# Antibody mutations against a Bacillota helix-turn-helix domain

A glutamate at the end of a helix, ringed by antibody arginines, marks this site on a helix-turn-helix domain from Bacillota. The binder is an antibody Fv. All structures and outcomes described here come from computational prediction, and none is measured.

Target: MNINILKTLMEKENISMYRLSKLSGIENKSIWNIVNNKRKDPQISTVVKIAKALDLTNDEFAELCGYRKDD

Starting Fv: VH: QVQLQQSGPGLVKPSQTLSLTCGISGDSVSNRRYSWNWLRQSPSRGLEWLGRTSLRSIWVNDYAVSMKSRITINPDTSRNQFSLQLNSVTPEDTAVYYCARVPRRYDPSFSEPNFVWGRGTLVTVSS VL: QSVLTQPPSASGTPGQRVTISCSGSSSNIGSSYVNWYQQVPGKPPKLLIYYNNNRLSGVSDRFSGSKSGTSASLAISGLQSEDEADYYCEAFDVSLDAFVFGGGTKLTVL

Folding the sequences together gives this model.
């Protein structure tokens, strides 16, 4: 998961780590570890919960996951 | 053209609940591109953001930390409006209250008018 | 006390340039976009500048916004008598989970 993309999406939405935790159902500590790059490979279910909480488009989800077809 | 119309009592007694309603014309409260906000302004405290409601996959409420214990913001899709309830008011809650439609997220492709404010409602909290 | 710090007043003569500062912290201006509002007496605040430096349509190009670090600035060039108003900065604060405002700057045109 691309942490810089995650931070940018949170900034655009004005969502704190605390709000992301509440919206996603992921514990505060886990969100903090992900955003601060202490947990580098979260499970796909965790990434999907974050993406749903941020209401991402498919293109935004692909960028968050580091997936680009043209690469 | 989007317009916001506020209604509610202008006088509330201490310890009671302040209740205001913001009616929406020209848009839907269910429009996922926007958040529906309450703010207030007083001479002593200036401008304060109180909270918002927005539709994502579900309805989501965000409240200022200072207000969380007392505030409720509810959308009403059937009447196309949203409300503010503030419990246990004191004279310090005396202010002009505003409702506002604000873009839910920044998008460089946004064109105006994306931001809409109500005219304001003076609410006095006094015995 | 406002979370963002603005000078309480500013002044200039017609045709001059005036700058209004807004000082915050890493939890607000340092991690969020800055908006600027104009408020004339008896009316609600009117958004002028959003996302640091974007003018709303219909706002004169005499108004400009900038952000550097934890501070932001609103500049008004070619000052005119109708610019006399209160001006507020706003940003989101991730520690407070809230949009926060400056205390406002009363601009007087001499």

Numbering runs sequentially along each chain rather than following an antibody scheme. Binder residues carry the prefix VH or VL, and unprefixed residues belong to the target.

In the starting model, VH arginines form salt bridges with Glu13, Asp55 and Glu60. VL aromatics lie against Glu11 and Asn14, and VH CDR-H2 reaches Arg19 and Leu23. This design is the first running best.

## VH V60I

VH Val60, in CDR-H2, packs against Leu23. With isoleucine, predicted binding is essentially unchanged. The longer side chain meets the same leucine, so its extra carbon appears to add little. Valine stays.

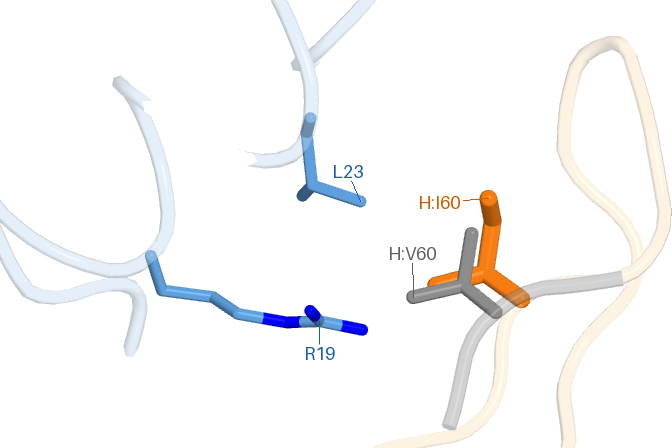
VH V60I near Arg19 and Leu23, with the old side chain in gray, the new one in orange and target residues in blue. Each close-up shows one of several predicted models, with close polar atoms joined by dashes; the text counts only contacts that most of the models share.

## VH R56G

VH Arg56, also in CDR-H2, forms a salt bridge with Glu13. Glycine here is predicted to destabilize the complex, and the variant cannot be placed reliably on the target. Losing the charge pair is a likely cause, although a more flexible loop could contribute. The mutation is dropped.

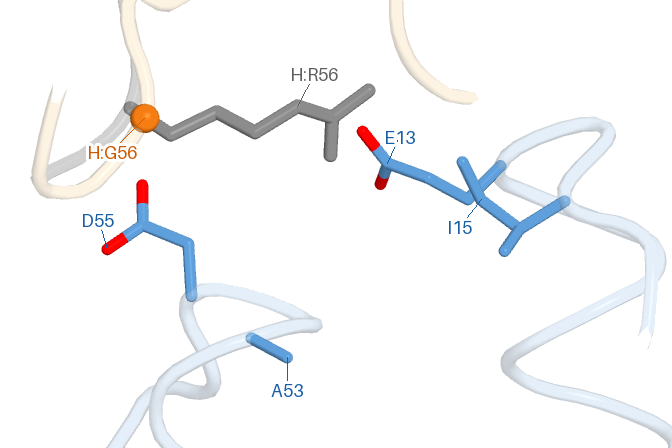
VH R56G laid onto the earlier pose, near Glu13, Ile15, Ala53 and Asp55.

## VL N54K

VL Asn54, in CDR-L2, has no consistent contact with the target. Lysine improves predicted binding, and this design becomes the running best. The lysine makes no steady contact either, and VH Arg105 loses its hydrogen bond to the Asp55 backbone, so the contacts do not explain the gain.

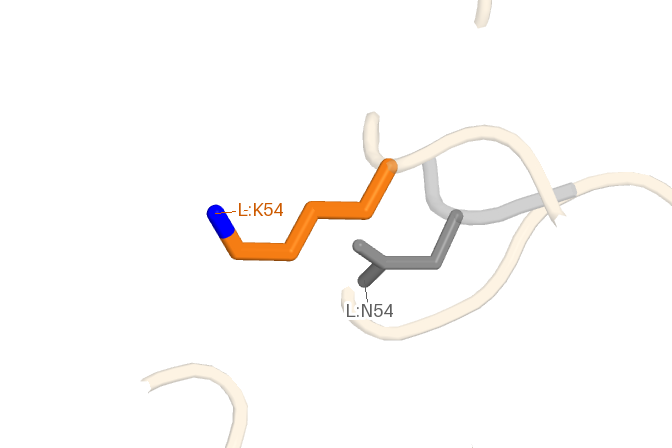
VL N54K, with no target residue close enough to draw.

## VH Y106P + VL V94T

VH Tyr106, in CDR-H3, shares a backbone-to-backbone hydrogen bond with Lys12, while VL Val94, in CDR-L3, rests against Ser16. Together the mutations are predicted to stabilize the complex, and both are carried forward.

The proline packs against Lys12, and the threonine retains the Ser16 contact. VH Arg105 regains its bond to the Asp55 backbone, and VL Tyr33 now lies against Asn14. Proline may stiffen the loop, and threonine's hydroxyl may suit a serine neighbor, but this design cannot separate their effects.

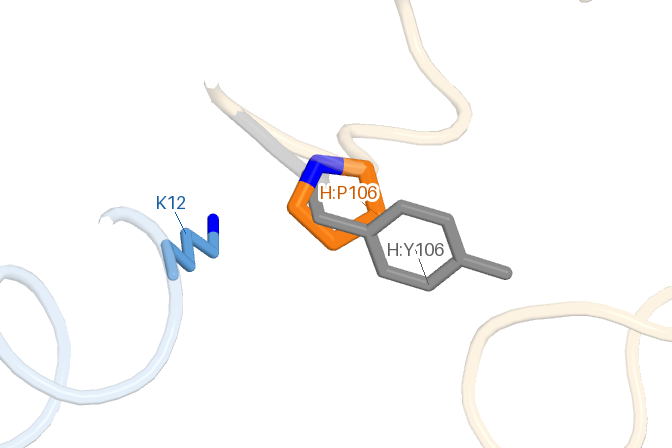
VH Y106P beside Lys12.

## VL S32K

VL Ser32, in CDR-L1, only grazes Glu11. Lysine greatly reduces predicted binding and is discarded. No dependable pose emerges, so the cause is unclear; the long side chain may simply not fit. A nearby acid is thus no guarantee that a positive charge will help.

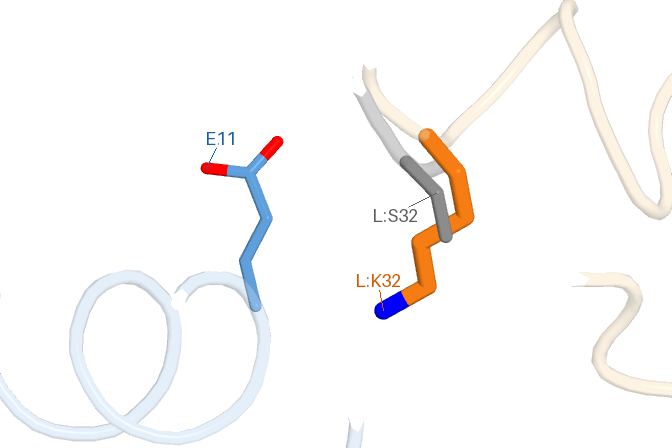
VL S32K laid onto the earlier pose, beside Glu11.

## VH P106Y

VH Pro106 packs against Lys12 in the running best. Returning it to tyrosine, with VL Thr94 still present, is predicted to destabilize the complex. The backbone hydrogen bond to Lys12 reappears but evidently does not compensate. This isolates a benefit from proline, perhaps through loop shape or packing, and proline is retained.

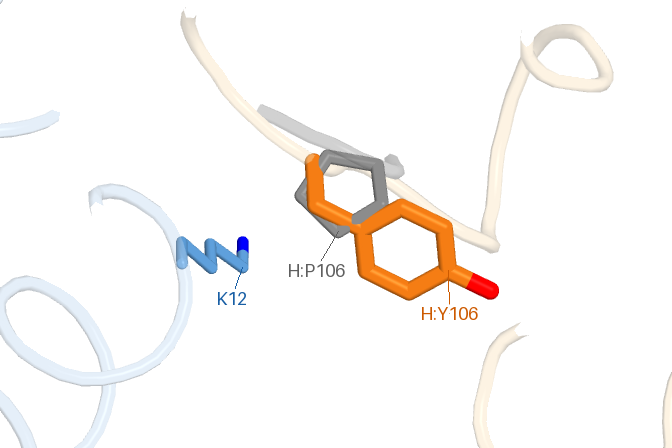
VH P106Y beside Lys12.

## VH R56H

VH Arg56 now packs against Asp55 as well as pairing with Glu13. With histidine, predicted binding falls sharply and the pose becomes uncertain. Histidine is shorter and mostly neutral, so, like glycine, it probably cannot sustain the salt bridge. Arginine stays.

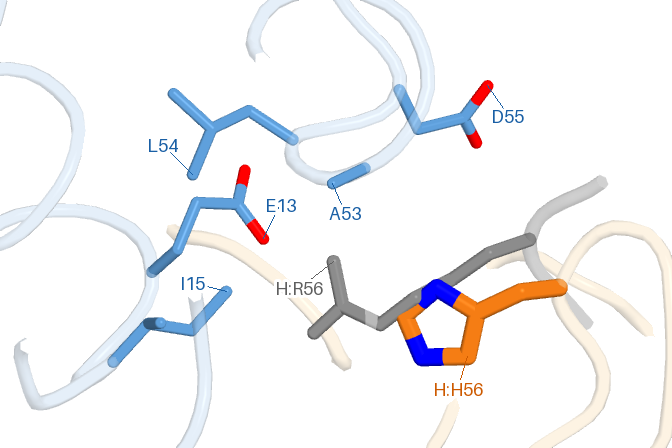
VH R56H near Glu13, Ala53, Leu54 and Asp55.

## VH D107G

VH Asp107, in CDR-H3, makes no stable target contact. Glycine reduces predicted binding and is not adopted. It too stays clear of the target, while VH Arg56 gains packing against Glu13 and VL Tyr33 against Lys12. These additions do not explain the loss, which might reflect a looser loop.

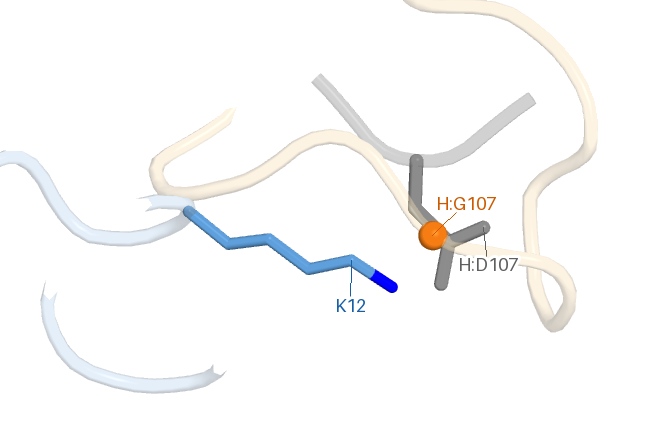
VH D107G near Lys12.

## VH Y34A

VH Tyr34, in CDR-H1, also lacks a steady target contact. Alanine is predicted to stabilize the complex strongly, and this design becomes the running best.

The alanine forms no lasting contact, but the interface shifts around it. VH Arg33 gains a salt bridge with Asp55, and VH Arg52 gains hydrogen bonds to the backbone of Glu13 and Asn14. VH Arg104 loses its packing against Asp55, VH Pro106 its packing against Lys12, and VL Tyr33 a hydrogen bond to Asn14. Removing the bulky ring plausibly lets nearby arginines settle closer to their partners.

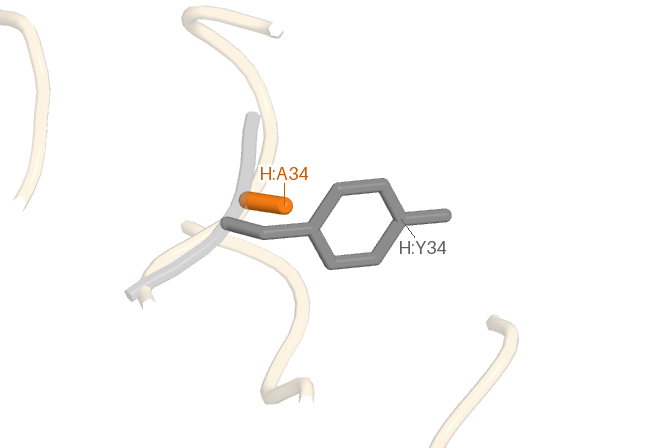
VH Y34A, with no target residue near enough to show.

## VH R56S + VL Y51F

VH Arg56 lies against Glu13 and Asp55 and pairs with the former, while VL Tyr51, in CDR-L2, packs against Lys12. Predicted binding is greatly reduced for the double mutant, which has no trustworthy pose and is set aside. Losing the arginine fits the glycine and histidine results, but the effect of removing the tyrosine hydroxyl is not isolated.

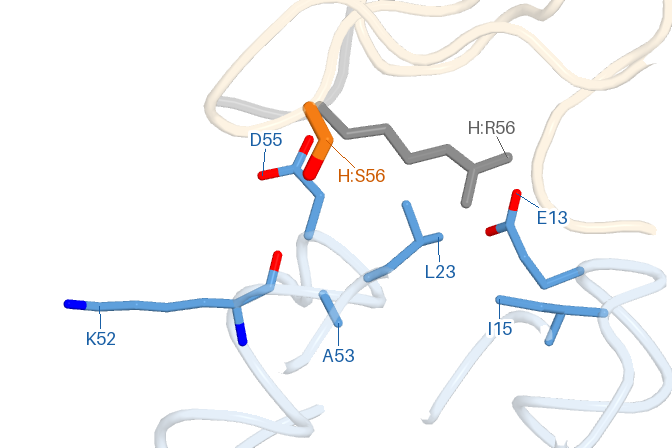
VH R56S laid onto the earlier pose, near Glu13, Ile15, Lys52, Ala53 and Asp55.

## VH R104A

VH Arg104, in CDR-H3, forms salt bridges with Glu13 and Asp55 and a hydrogen bond to the Leu54 backbone. Alanine is predicted to destabilize the complex severely, leaving its arrangement unresolved. A methyl group offers neither charge nor hydrogen-bond donors, which probably accounts for the loss. The running best stands.

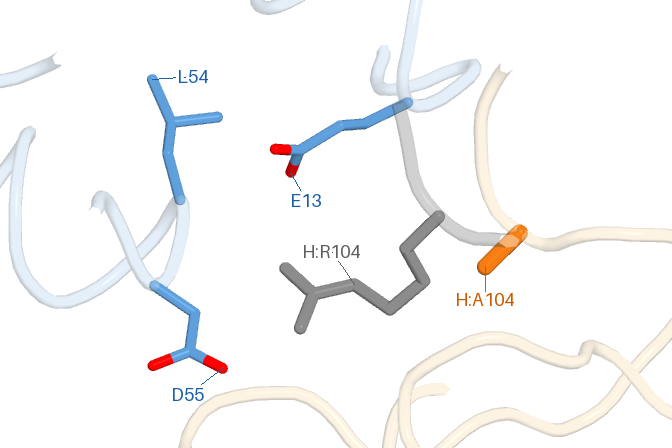
VH R104A near Glu13, Leu54 and Asp55.

## VH R105N

VH Arg105, next along CDR-H3, packs against Lys12 and Glu13, pairs with Glu13 and Glu60, and donates hydrogen bonds to the backbone of Leu54 and Asp55. Asparagine causes a large drop in predicted binding, with no reliable pose, and is rejected. Its amide can donate hydrogen bonds but is probably too short to span these partners, and it carries no charge.

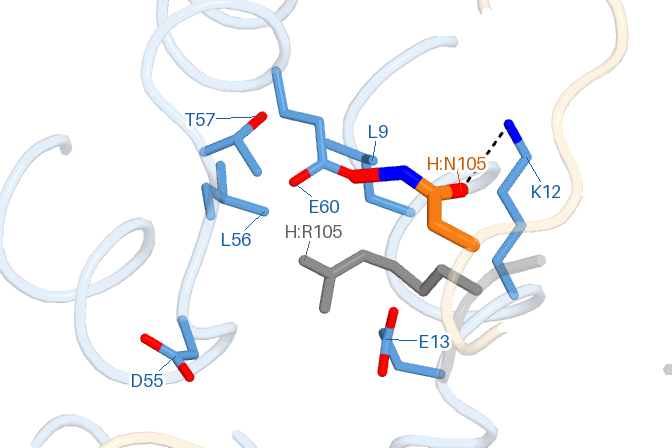
VH R105N near Lys12, Glu13, Asp55 and Glu60.

## VH R105K + VL Y51Q

These mutations replace VH Arg105, which links Glu13 to Glu60, and VL Tyr51, which rests against Lys12. The pair is predicted to destabilize the complex greatly, and neither is kept. The pose is again uncertain. Lysine preserves the charge but lacks arginine's flat, multi-donor guanidinium group, while glutamine removes an aromatic surface. Either change, or both, could be responsible.

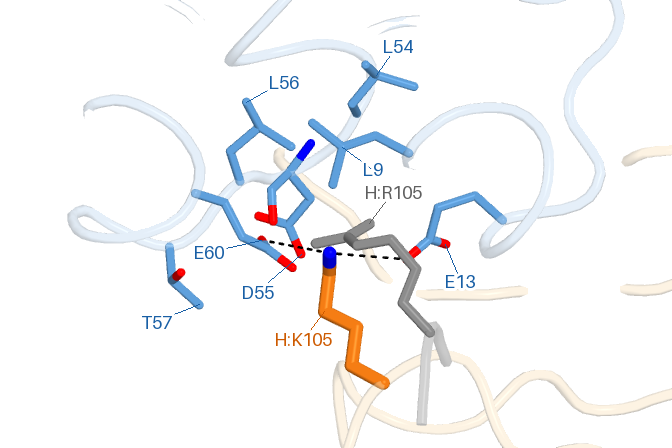
VH R105K near Glu13, Leu54, Asp55 and Glu60.

## VH R105T

Threonine replaces VH Arg105, with its salt bridges, backbone hydrogen bonds and packing. Predicted binding is much reduced, no convincing pose is found, and arginine remains. As with asparagine, a short neutral side chain seems unable to connect the acids and backbone carbonyls.

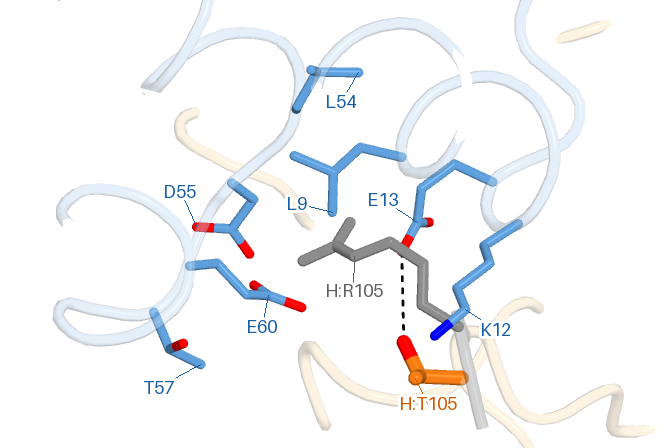
VH R105T near Lys12, Glu13, Leu54, Asp55 and Glu60.

## VL Y33N

VL Tyr33, in CDR-L1, packs against Glu11 and Lys12. Asparagine reduces predicted binding and is not kept. It only brushes Glu11 and loses Lys12, suggesting that a broad ring is better at covering the carbon stems of these charged side chains.

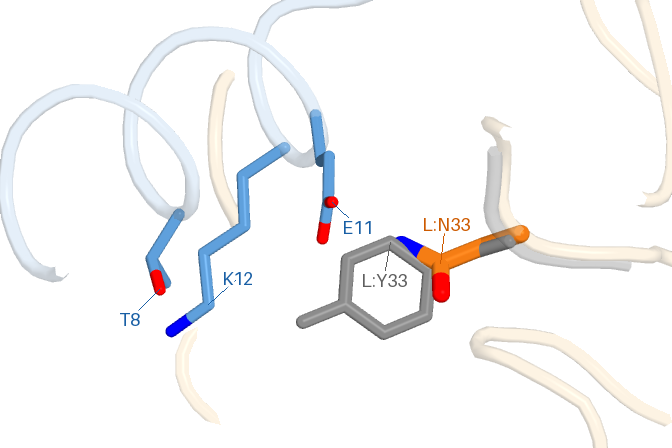
VL Y33N near Thr8, Glu11 and Lys12.

## Final design

The best design overall carries VH Y34A + VH Y106P + VL N54K + VL V94T. Its predicted binding is greatly improved over the start, and its interface is modelled with confidence.

Final Fv: VH: QVQLQQSGPGLVKPSQTLSLTCGISGDSVSNRRASWNWLRQSPSRGLEWLGRTSLRSIWVNDYAVSMKSRITINPDTSRNQFSLQLNSVTPEDTAVYYCARVPRRPDPSFSEPNFVWGRGTLVTVSS VL: QSVLTQPPSASGTPGQRVTISCSGSSSNIGSSYVNWYQQVPGKPPKLLIYYNNKRLSGVSDRFSGSKSGTSASLAISGLQSEDEADYYCEAFDTSLDAFVFGGGTKLTVL

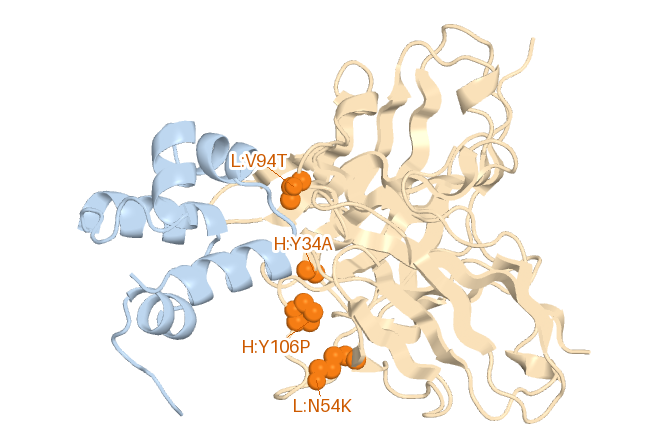
The final complex, with the target in pale blue, the binder in pale orange and the mutated side chains as orange spheres.

## What the predictions favor

The predictions favor arginine at VH 56, 104 and 105, facing Glu13, Asp55, Glu60 and the backbone of Leu54 and Asp55. Arginine appears to supply charge, reach and hydrogen-bond donors together. VH Arg32, Arg33 and Arg52 extend this network, although they are not varied here.

Around that core, the models favor an aromatic ring at VL 33 over Glu11 and Lys12, and accept valine or isoleucine at VH 60 against Leu23. VL Phe92 and Phe99 cover Asn14, VL Asp97 bonds to Ser16, and VH Asp62 pairs with Arg19, all untested by mutation. Positions without steady contacts also matter: alanine at VH 34, proline at VH 106, aspartate at VH 107 and lysine at VL 54 are preferred to the alternatives tried.

The predictions argue against short or neutral replacements for the core arginines, shrinking VL Tyr33, placing glycine at VH 107 and adding lysine at VL 32.